User: Which surface does this minibinder cover on its target, a 5'-nucleotidase C-terminal domain-containing protein from Halobacteria?

Target sequence: MVATVAEPIERTEVACFHGESRVGNFVADAYRWATDADVGLQNSGGIRSGPSLAGDVTVGDLISLIPFDEPLSIAKVTGRELRELFRQGEGSRLGFGEPDWWHAHLSGARIEYERATDTLTEATVGGEAIDPERTYRLALADYLLHSDDEFPAVGMDHRVETIRTQYEILADYARCEGIDPAVEGRVRHL

Starting binder: MYLLHMPDGRFYLLDADTGELEPAPPHSRFADVEPLPPEDKARFDAVAARDGLPPPSYVMRVRRDD

Backbone model:
């Protein structure tokens, strides 16, 4: 047992692909916590469906959430690239999944996205407007740096560091900080 | 299908219909990933041993979502 969860945390398609969710926030928070990055990013498809996280949560439960032998990496991106990454959460651009899906779970950022115009009507990091020329540290699955389909604004040339396996980071975060995510308006769809 | 997590961190797939055990392909799409309780794991120790593998650390029931 790594932590106790009082209110069950769902891992359904809605929780993973239909906007901000407690499970998505938990994973993204763990990534940002482990790296001290400015932003943590988890792609929705990396969180697998299954039973809710409830009661006495184990390492096995966290492995089941992200059951991949994949490391977490830190990328350096400009604010301009970061805004593009946030827009790339829009599912209609992908060759898989449903067009109305949303693929970006975020920690350290707050965005408002309008699908009809494909625009970020708001985007902040650490409560401040994104400076297009500033460099930001982004924690994300190393897999995404190799993907041509998901989040193509970031690639291997942005990678500055590779850390440990994603589910190990979840377990360490859970042991250290507990599991108590909330939906708090990190991602709003207009 | 079952996904076996080995002590070294590697994942293996067990096809429940054929009994075939193979390394999990990268980026495999699974849904409904549910860890088995420890008492249900013992039979998978024997399956792993058949192929010269250590007992898995965790075993998960999965559904391939192709």
């Amino acid at each position: 047992m790594v932590a106790t969860v009082a209110e069950p945390i769902e891992r359904t398609e809605v929780a993973c692909f239909h906007g901000e969710s407690r499970v998505g926030n938990f994973v993204a928070d763990a990534y940002r916590w482990a790296t001290d990055a400015d932003v943590g990013l988890q792609n929705s498809g990396g969180i697998r469906s299954g039973p809710s996280l409830a009661g006495d949560v184990t390492v096995g439960d966290l492995i089941s959430l992200i059951p991949f032998d994949e490391p977490l990496s830190i990328a350096k991106v400009t604010g301009r690239e970061l805004r593009e990454l946030f827009r790339q959460g829009e599912g209609s651009r992908l060759g898989f999944g449903e067009p109305d899906w949303w693929h970006a779970h975020l920690s350290g950022a707050r965005i408002e996205y309008e699908r009809a115009t494909d625009t970020l009507t708001e985007a902040t990091v650490g409560g401040e407007a994104i400076d297009p020329e500033r460099t930001y540290r982004l924690a994300l699955a190393d897999y995404l740096l190799h993907s041509d389909d998901e989040f193509p604004a970031v690639g291997m040339d942005h990678r500055v560091e590779t850390i440990r396996t994603q589910y190990e980071i979840l377990a360490d975060y859970a042991r250290c900080e507990g599991i108590d995510p909330a939906v708090e308006g990190r991602v709003r769809h207009l | 299908m079952y996904l076996l997590h080995m002590p070294d961190g590697r994942f293996y797939l067990l096809d429940a219909d054929t009994g075939e055990l193979e390394p999990a392909p990268p980026h495999s799409r699974f849904a409904d990933v549910e860890p088995l309780p420890p008492e249900d794991k013992a039979r998978f120790d024997a399956v792993a041993a058949r192929d010269g593998l250590p007992p898995p650390s965790y075993v998960m029931r999965v559904r391939r979502d192709d």

Advisor: It covers a helical patch running from target Val59 to Ser64, the following loop with Pro67, Phe68 and Asp69, and a more polar loop with Arg48, Ser49 and Pro51. Target Arg11, Tyr143 and Tyr167 also take part. All structures and outcomes here are computed predictions, and none comes from an experiment. Each mutant is compared with the template, meaning the best design so far.

User: What happens with tyrosine in place of binder Ala31?

Advisor: Predicted affinity stays about the same, so the template keeps alanine. Both residues only graze target Ser49 from this loop position, and the added ring finds no new partner.

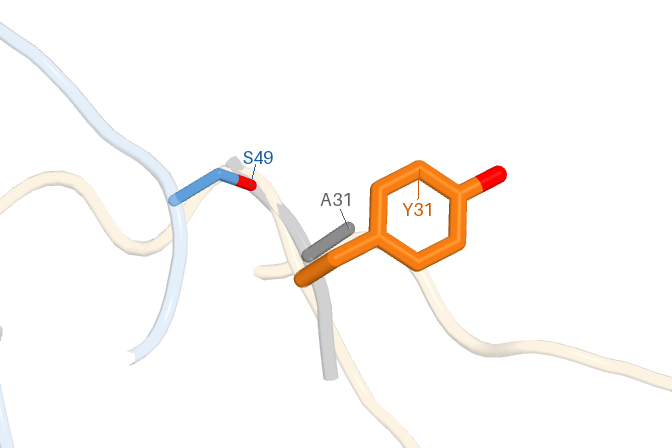
Tyrosine (orange) in place of binder Ala31 (gray), with target Ser49 (blue). Here and below, any dashes link polar atoms that lie close in one sampled model; the text follows the consensus of the predictions, so the two can differ.

User: And glycine in place of binder Val33?

Advisor: Predicted affinity decreases sharply, and valine stays. This loop residue rests against target Arg48 and Ser64, while its backbone hydrogen-bonds to Arg11 and Ser49. The mutant cannot be placed reliably on the target. Glycine may cost both the nonpolar packing and the stiffness that positions the backbone.

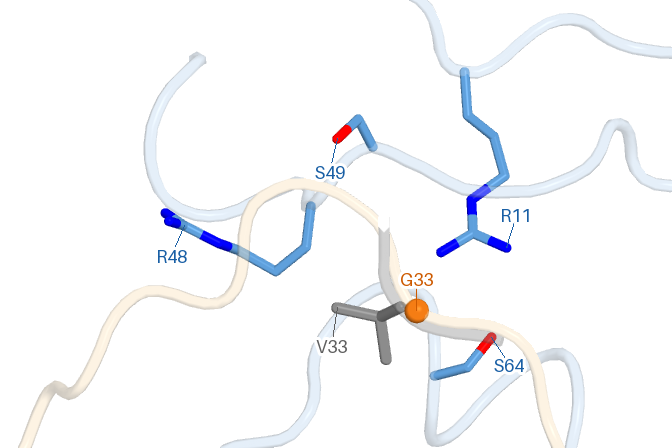
Glycine in place of binder Val33, overlaid on the template's pose, with target Arg11, Arg48, Ser49 and Ser64.

User: What about valine in place of binder Phe11?

Advisor: This mutant is far inferior by the score and is dropped. From the second strand, phenylalanine reaches target Ile63, Pro67, Phe68, Asp69 and Tyr167. With valine, no trustworthy bound arrangement emerges. A short, branched side chain probably cannot cover the same broad, largely nonpolar patch.

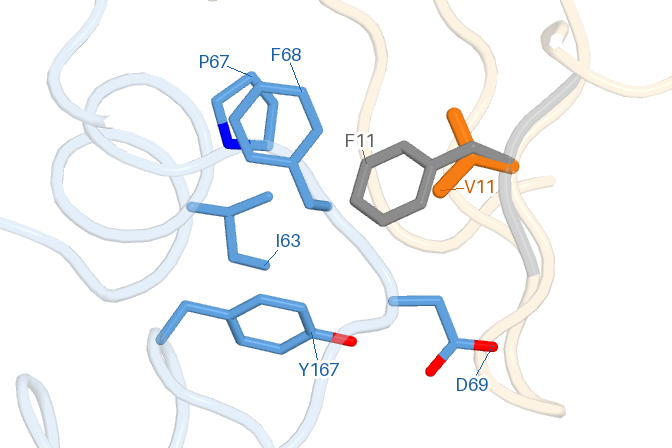
Valine in place of binder Phe11, overlaid on the template's pose, with target Ile63, Pro67, Phe68, Asp69 and Tyr167.

User: How does isoleucine in place of binder His5 fare?

Advisor: Predicted affinity decreases greatly, so histidine remains. Both residues touch target Ile63 from the first strand, but isoleucine cannot make histidine's hydrogen bond to target Tyr167. That loss may matter, though other contacts shift too: binder Phe11 leaves Ile63, and target Arg48 gains a salt bridge with binder Asp65 but also a nearby like charge, binder Arg29.

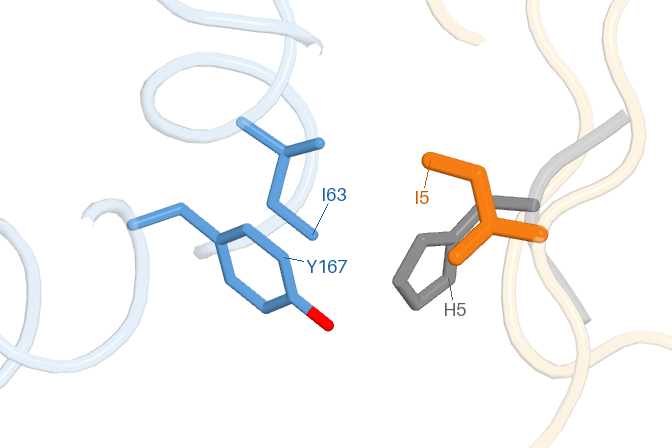
Isoleucine in place of binder His5, with target Ile63 and Tyr167.

User: What does tyrosine in place of binder Arg29 do?

Advisor: It makes the design far inferior by the score, and the template is unchanged. The loop arginine only brushes target Arg48, and the mutant's placement is uncertain, so the contacts do not explain the loss.

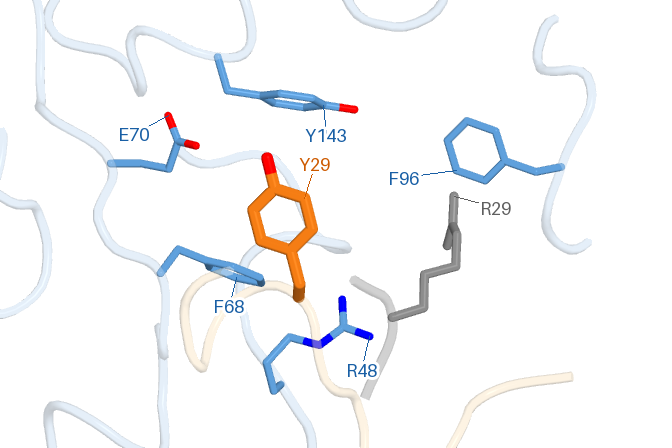
Tyrosine in place of binder Arg29, overlaid on the template's pose, with target Arg48, Phe68, Glu70, Phe96 and Tyr143.

User: And valine in place of binder Pro35?

Advisor: Predicted affinity increases, and this mutant becomes the template. The loop proline lies against target Gly60, Asp61 and Ser64, whereas valine keeps only Gly60. Added contact is therefore not the explanation; release from proline's ring may let the backbone settle more comfortably.

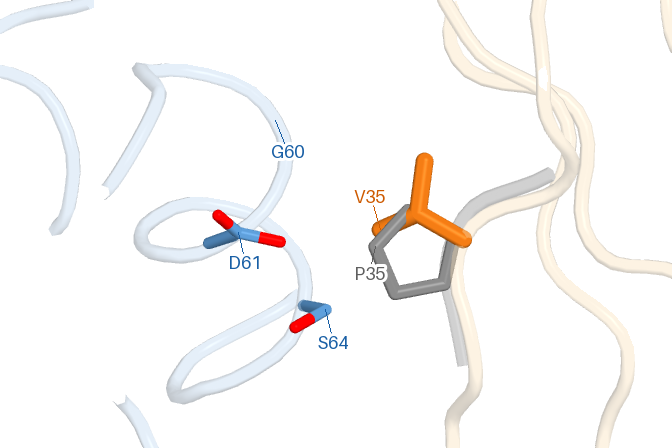
Valine in place of binder Pro35, with target Gly60, Asp61 and Ser64.

User: What about methionine in place of binder Phe11?

Advisor: There is a large decrease in predicted affinity, so phenylalanine stays. Methionine still meets target Pro67 and Phe68 but loses Ile63, Asp69 and Tyr167. Being hydrophobic seems insufficient here, as the flexible chain covers less than the flat ring.

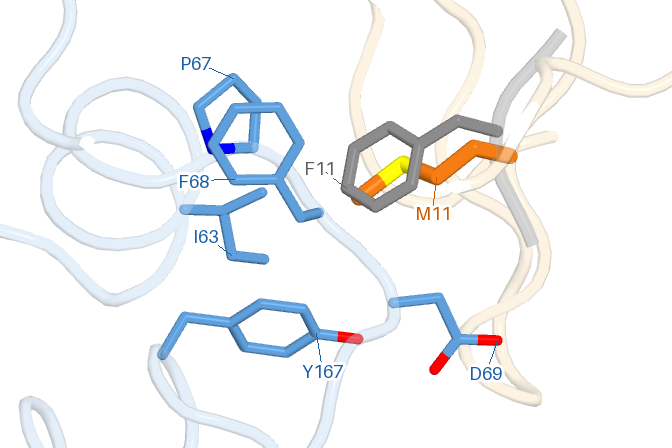
Methionine in place of binder Phe11, with target Ile63, Pro67, Phe68, Asp69 and Tyr167.

User: How does glutamine in place of binder Arg29 compare?

Advisor: By the score it is far inferior, and it is set aside. Arginine skims target Arg48 and Phe96 in this template, and glutamine skims only Arg48. Elsewhere, binder Leu3 loses target Pro67 and binder His5 loses target Ile63 and Tyr167, although binder His27 and Val35 gain packing. Arginine may help indirectly, by influencing how the binder sits.

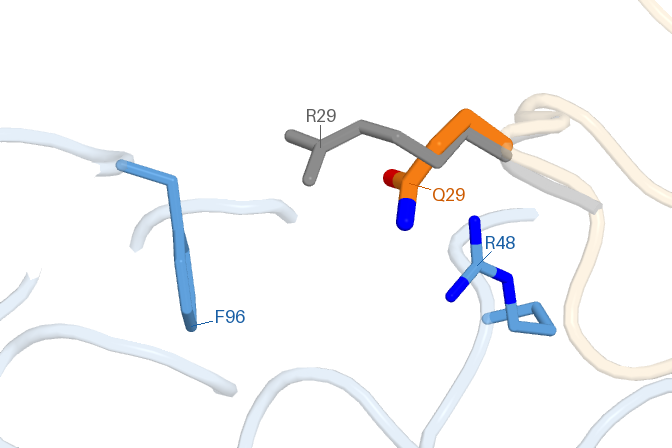
Glutamine in place of binder Arg29, with target Arg48 and Phe96.

User: What happens with threonine in place of binder Val33?

Advisor: Predicted affinity decreases steeply, and valine is retained. Threonine preserves the packing against target Arg48 and Ser64 and the backbone pairing with Ser49, adding hydrogen bonds to Arg11 and the backbones of Ser49 and Ser64. However, binder Leu3 loses target Pro67, and binder His5 trades target Ile63 and Tyr167 for Asp69. Satisfying the new hydroxyl may shift the binder at the expense of better contacts.

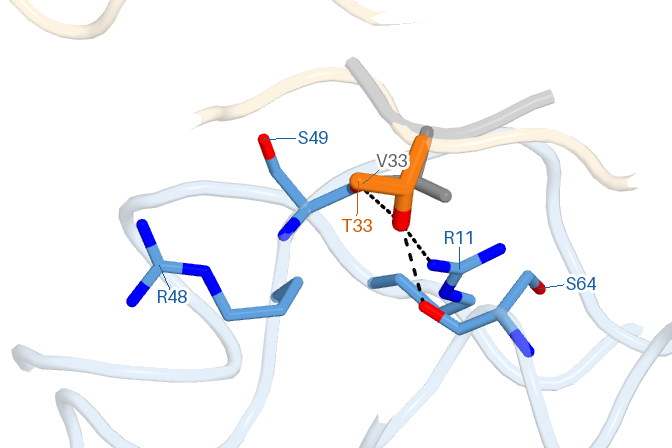
Threonine in place of binder Val33, with target Arg11, Arg48, Ser49 and Ser64.

User: And leucine in place of binder Ala31?

Advisor: The mutant is about level by the score, so the template stands. Leucine, like alanine and tyrosine, hardly reaches target Ser49, suggesting that this side chain contributes little to the interface.

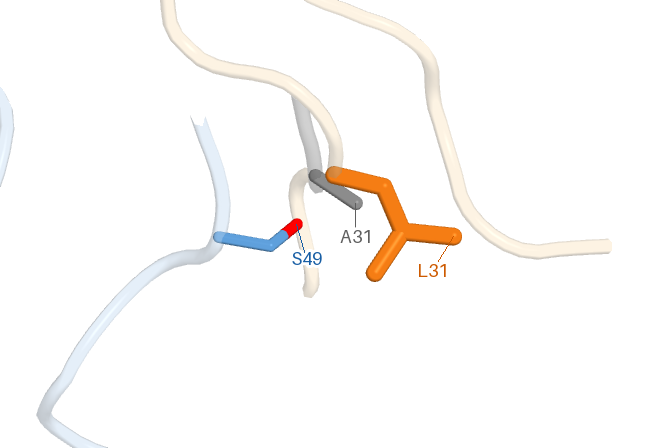
Leucine in place of binder Ala31, with target Ser49.

User: What does isoleucine in place of binder Phe30 do?

Advisor: The result is superior by the score, and the edit joins Val35 in the template. Either residue hydrogen-bonds to target Arg48 through its backbone, so the contacts leave the gain unexplained. A smaller, branched side chain might suit the loop's shape.

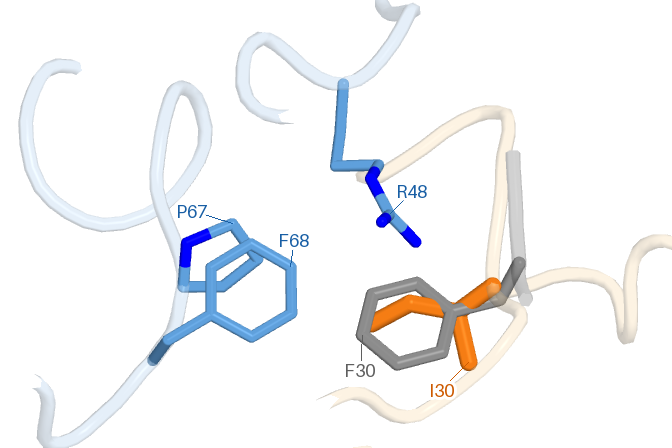
Isoleucine in place of binder Phe30, with target Arg48, Pro67 and Phe68.

User: How about threonine in place of binder Tyr58?

Advisor: Predicted affinity decreases, and tyrosine is kept. From the fourth strand, it lies across target Val59, Gly60 and Ile63, while threonine only grazes Gly60 and Ile63. Binder Val35 also loses its contact with Gly60. Glycine leaves room on a helix surface, which a broad ring probably fills better than a short side chain.

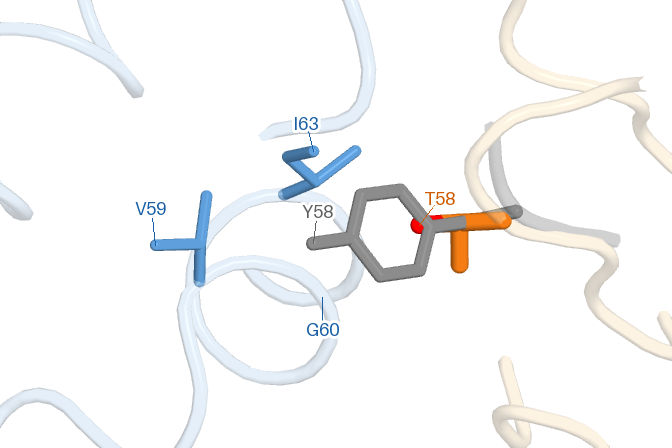
Threonine in place of binder Tyr58, with target Val59, Gly60 and Ile63.

User: And asparagine in place of binder Asp32?

Advisor: This mutant is far inferior by the score and is not carried forward. In the template, the loop aspartate hydrogen-bonds to target Ser49 through both backbone and side chain. Asparagine yields no dependable model of the complex. Since the residues are similar in size, the charge or hydrogen-bond acceptance of the carboxylate probably matters.

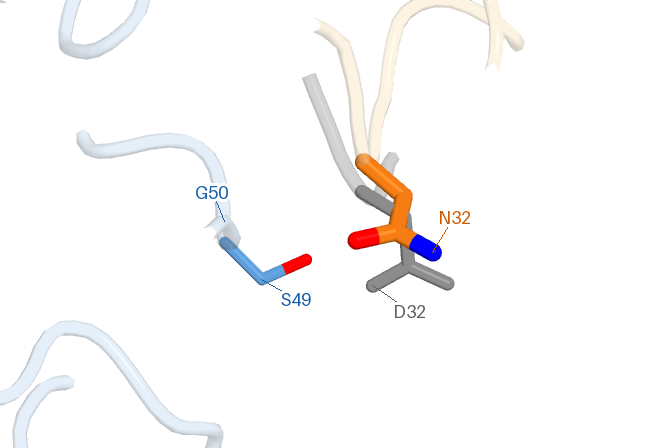
Asparagine in place of binder Asp32, overlaid on the template's pose, with target Ser49 and Gly50.

User: What about phenylalanine in place of binder Met60?

Advisor: Predicted affinity increases, so the template takes this edit too. Both residues sit against target Ile63 and Ser64 from the fourth strand, and binder Val33 now gains packing with target Arg48 and Pro67. The rigid ring may fit the helix more snugly and help seat the binder's loop.

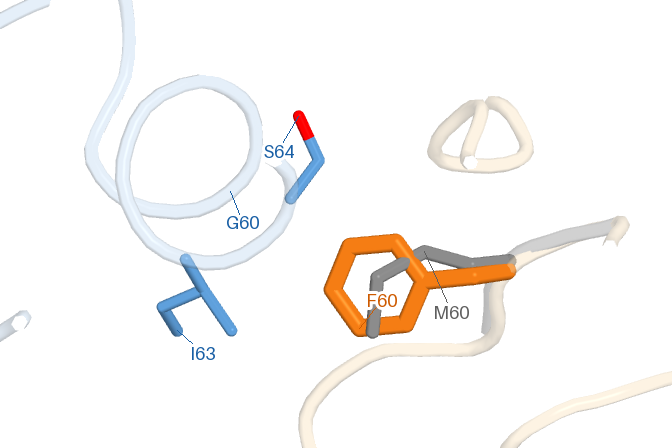
Phenylalanine in place of binder Met60, with target Gly60, Ile63 and Ser64.

User: How does tryptophan in place of binder Phe11 fare?

Advisor: It is inferior by the score, and phenylalanine remains. Tryptophan holds on to target Ile63, Pro67 and Phe68 but gives up Asp69 and Tyr167. Binder His5 also loses target Ile63, and binder Tyr58 loses target Val59. The larger ring seems to match this patch less well, despite being aromatic.

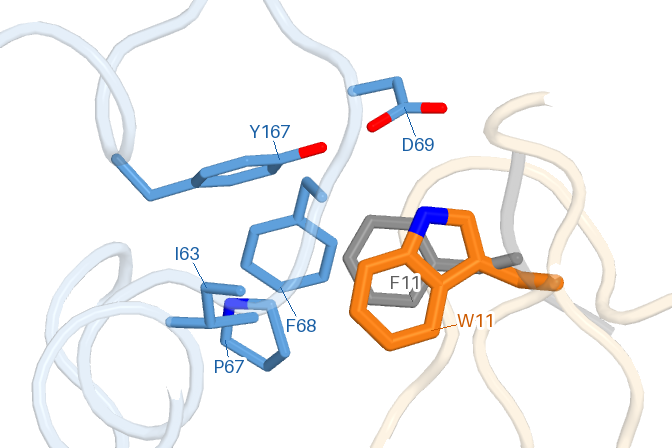
Tryptophan in place of binder Phe11, with target Ile63, Pro67, Phe68, Asp69 and Tyr167.

User: And proline in place of binder Phe11?

Advisor: Predicted affinity decreases, leaving the template as it is. Of phenylalanine's partners, proline retains only target Phe68. Binder Ser28 and Ile30 also come to rest on Phe68, but Ile30 loses its backbone hydrogen bond to target Arg48. As with the other replacements here, poorer coverage of the patch is a likely cause.

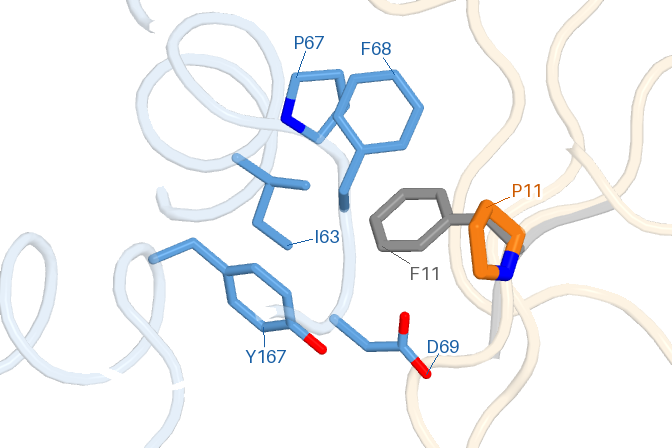
Proline in place of binder Phe11, with target Ile63, Pro67, Phe68, Asp69 and Tyr167.

User: Which design is best overall?

Advisor: It is the binder with isoleucine in place of Phe30, valine in place of Pro35 and phenylalanine in place of Met60. It is far superior to the starting design by the score, and its interface is predicted with confidence.

Final sequence: MYLLHMPDGRFYLLDADTGELEPAPPHSRIADVEVLPPEDKARFDAVAARDGLPPPSYVFRVRRDD

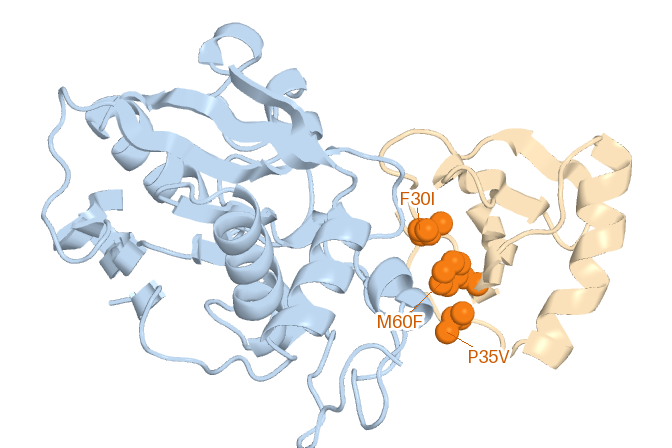
The whole final complex, with the target pale blue, the binder pale orange and the side chains that differ from the start as orange spheres.

User: What does this target want from a binder?

Advisor: The predictions favor aromatic side chains over the target's helix and adjoining loop. Binder Phe11 spans the patch around target Pro67, Phe68 and Tyr167, while binder Tyr58 and Phe60 cover the helix around target Ile63. Binder His5 supplies a polar partner for target Tyr167.

In the binder's loop, they favor Asp32 and nonpolar Val33, whose backbones pair with target Ser49. They also prefer Arg29 and the branched, nonpolar Ile30 and Val35, for reasons that direct contacts leave unclear. Position 31 accepts larger residues without benefit.

They argue against replacing binder Phe11 with something smaller, more flexible or bulkier, shortening Tyr58, making His5 nonpolar, neutralizing Arg29 or Asp32, or putting glycine or threonine at position 33. Extra hydrogen bonds need not raise predicted affinity, so each edit is best judged across the whole interface.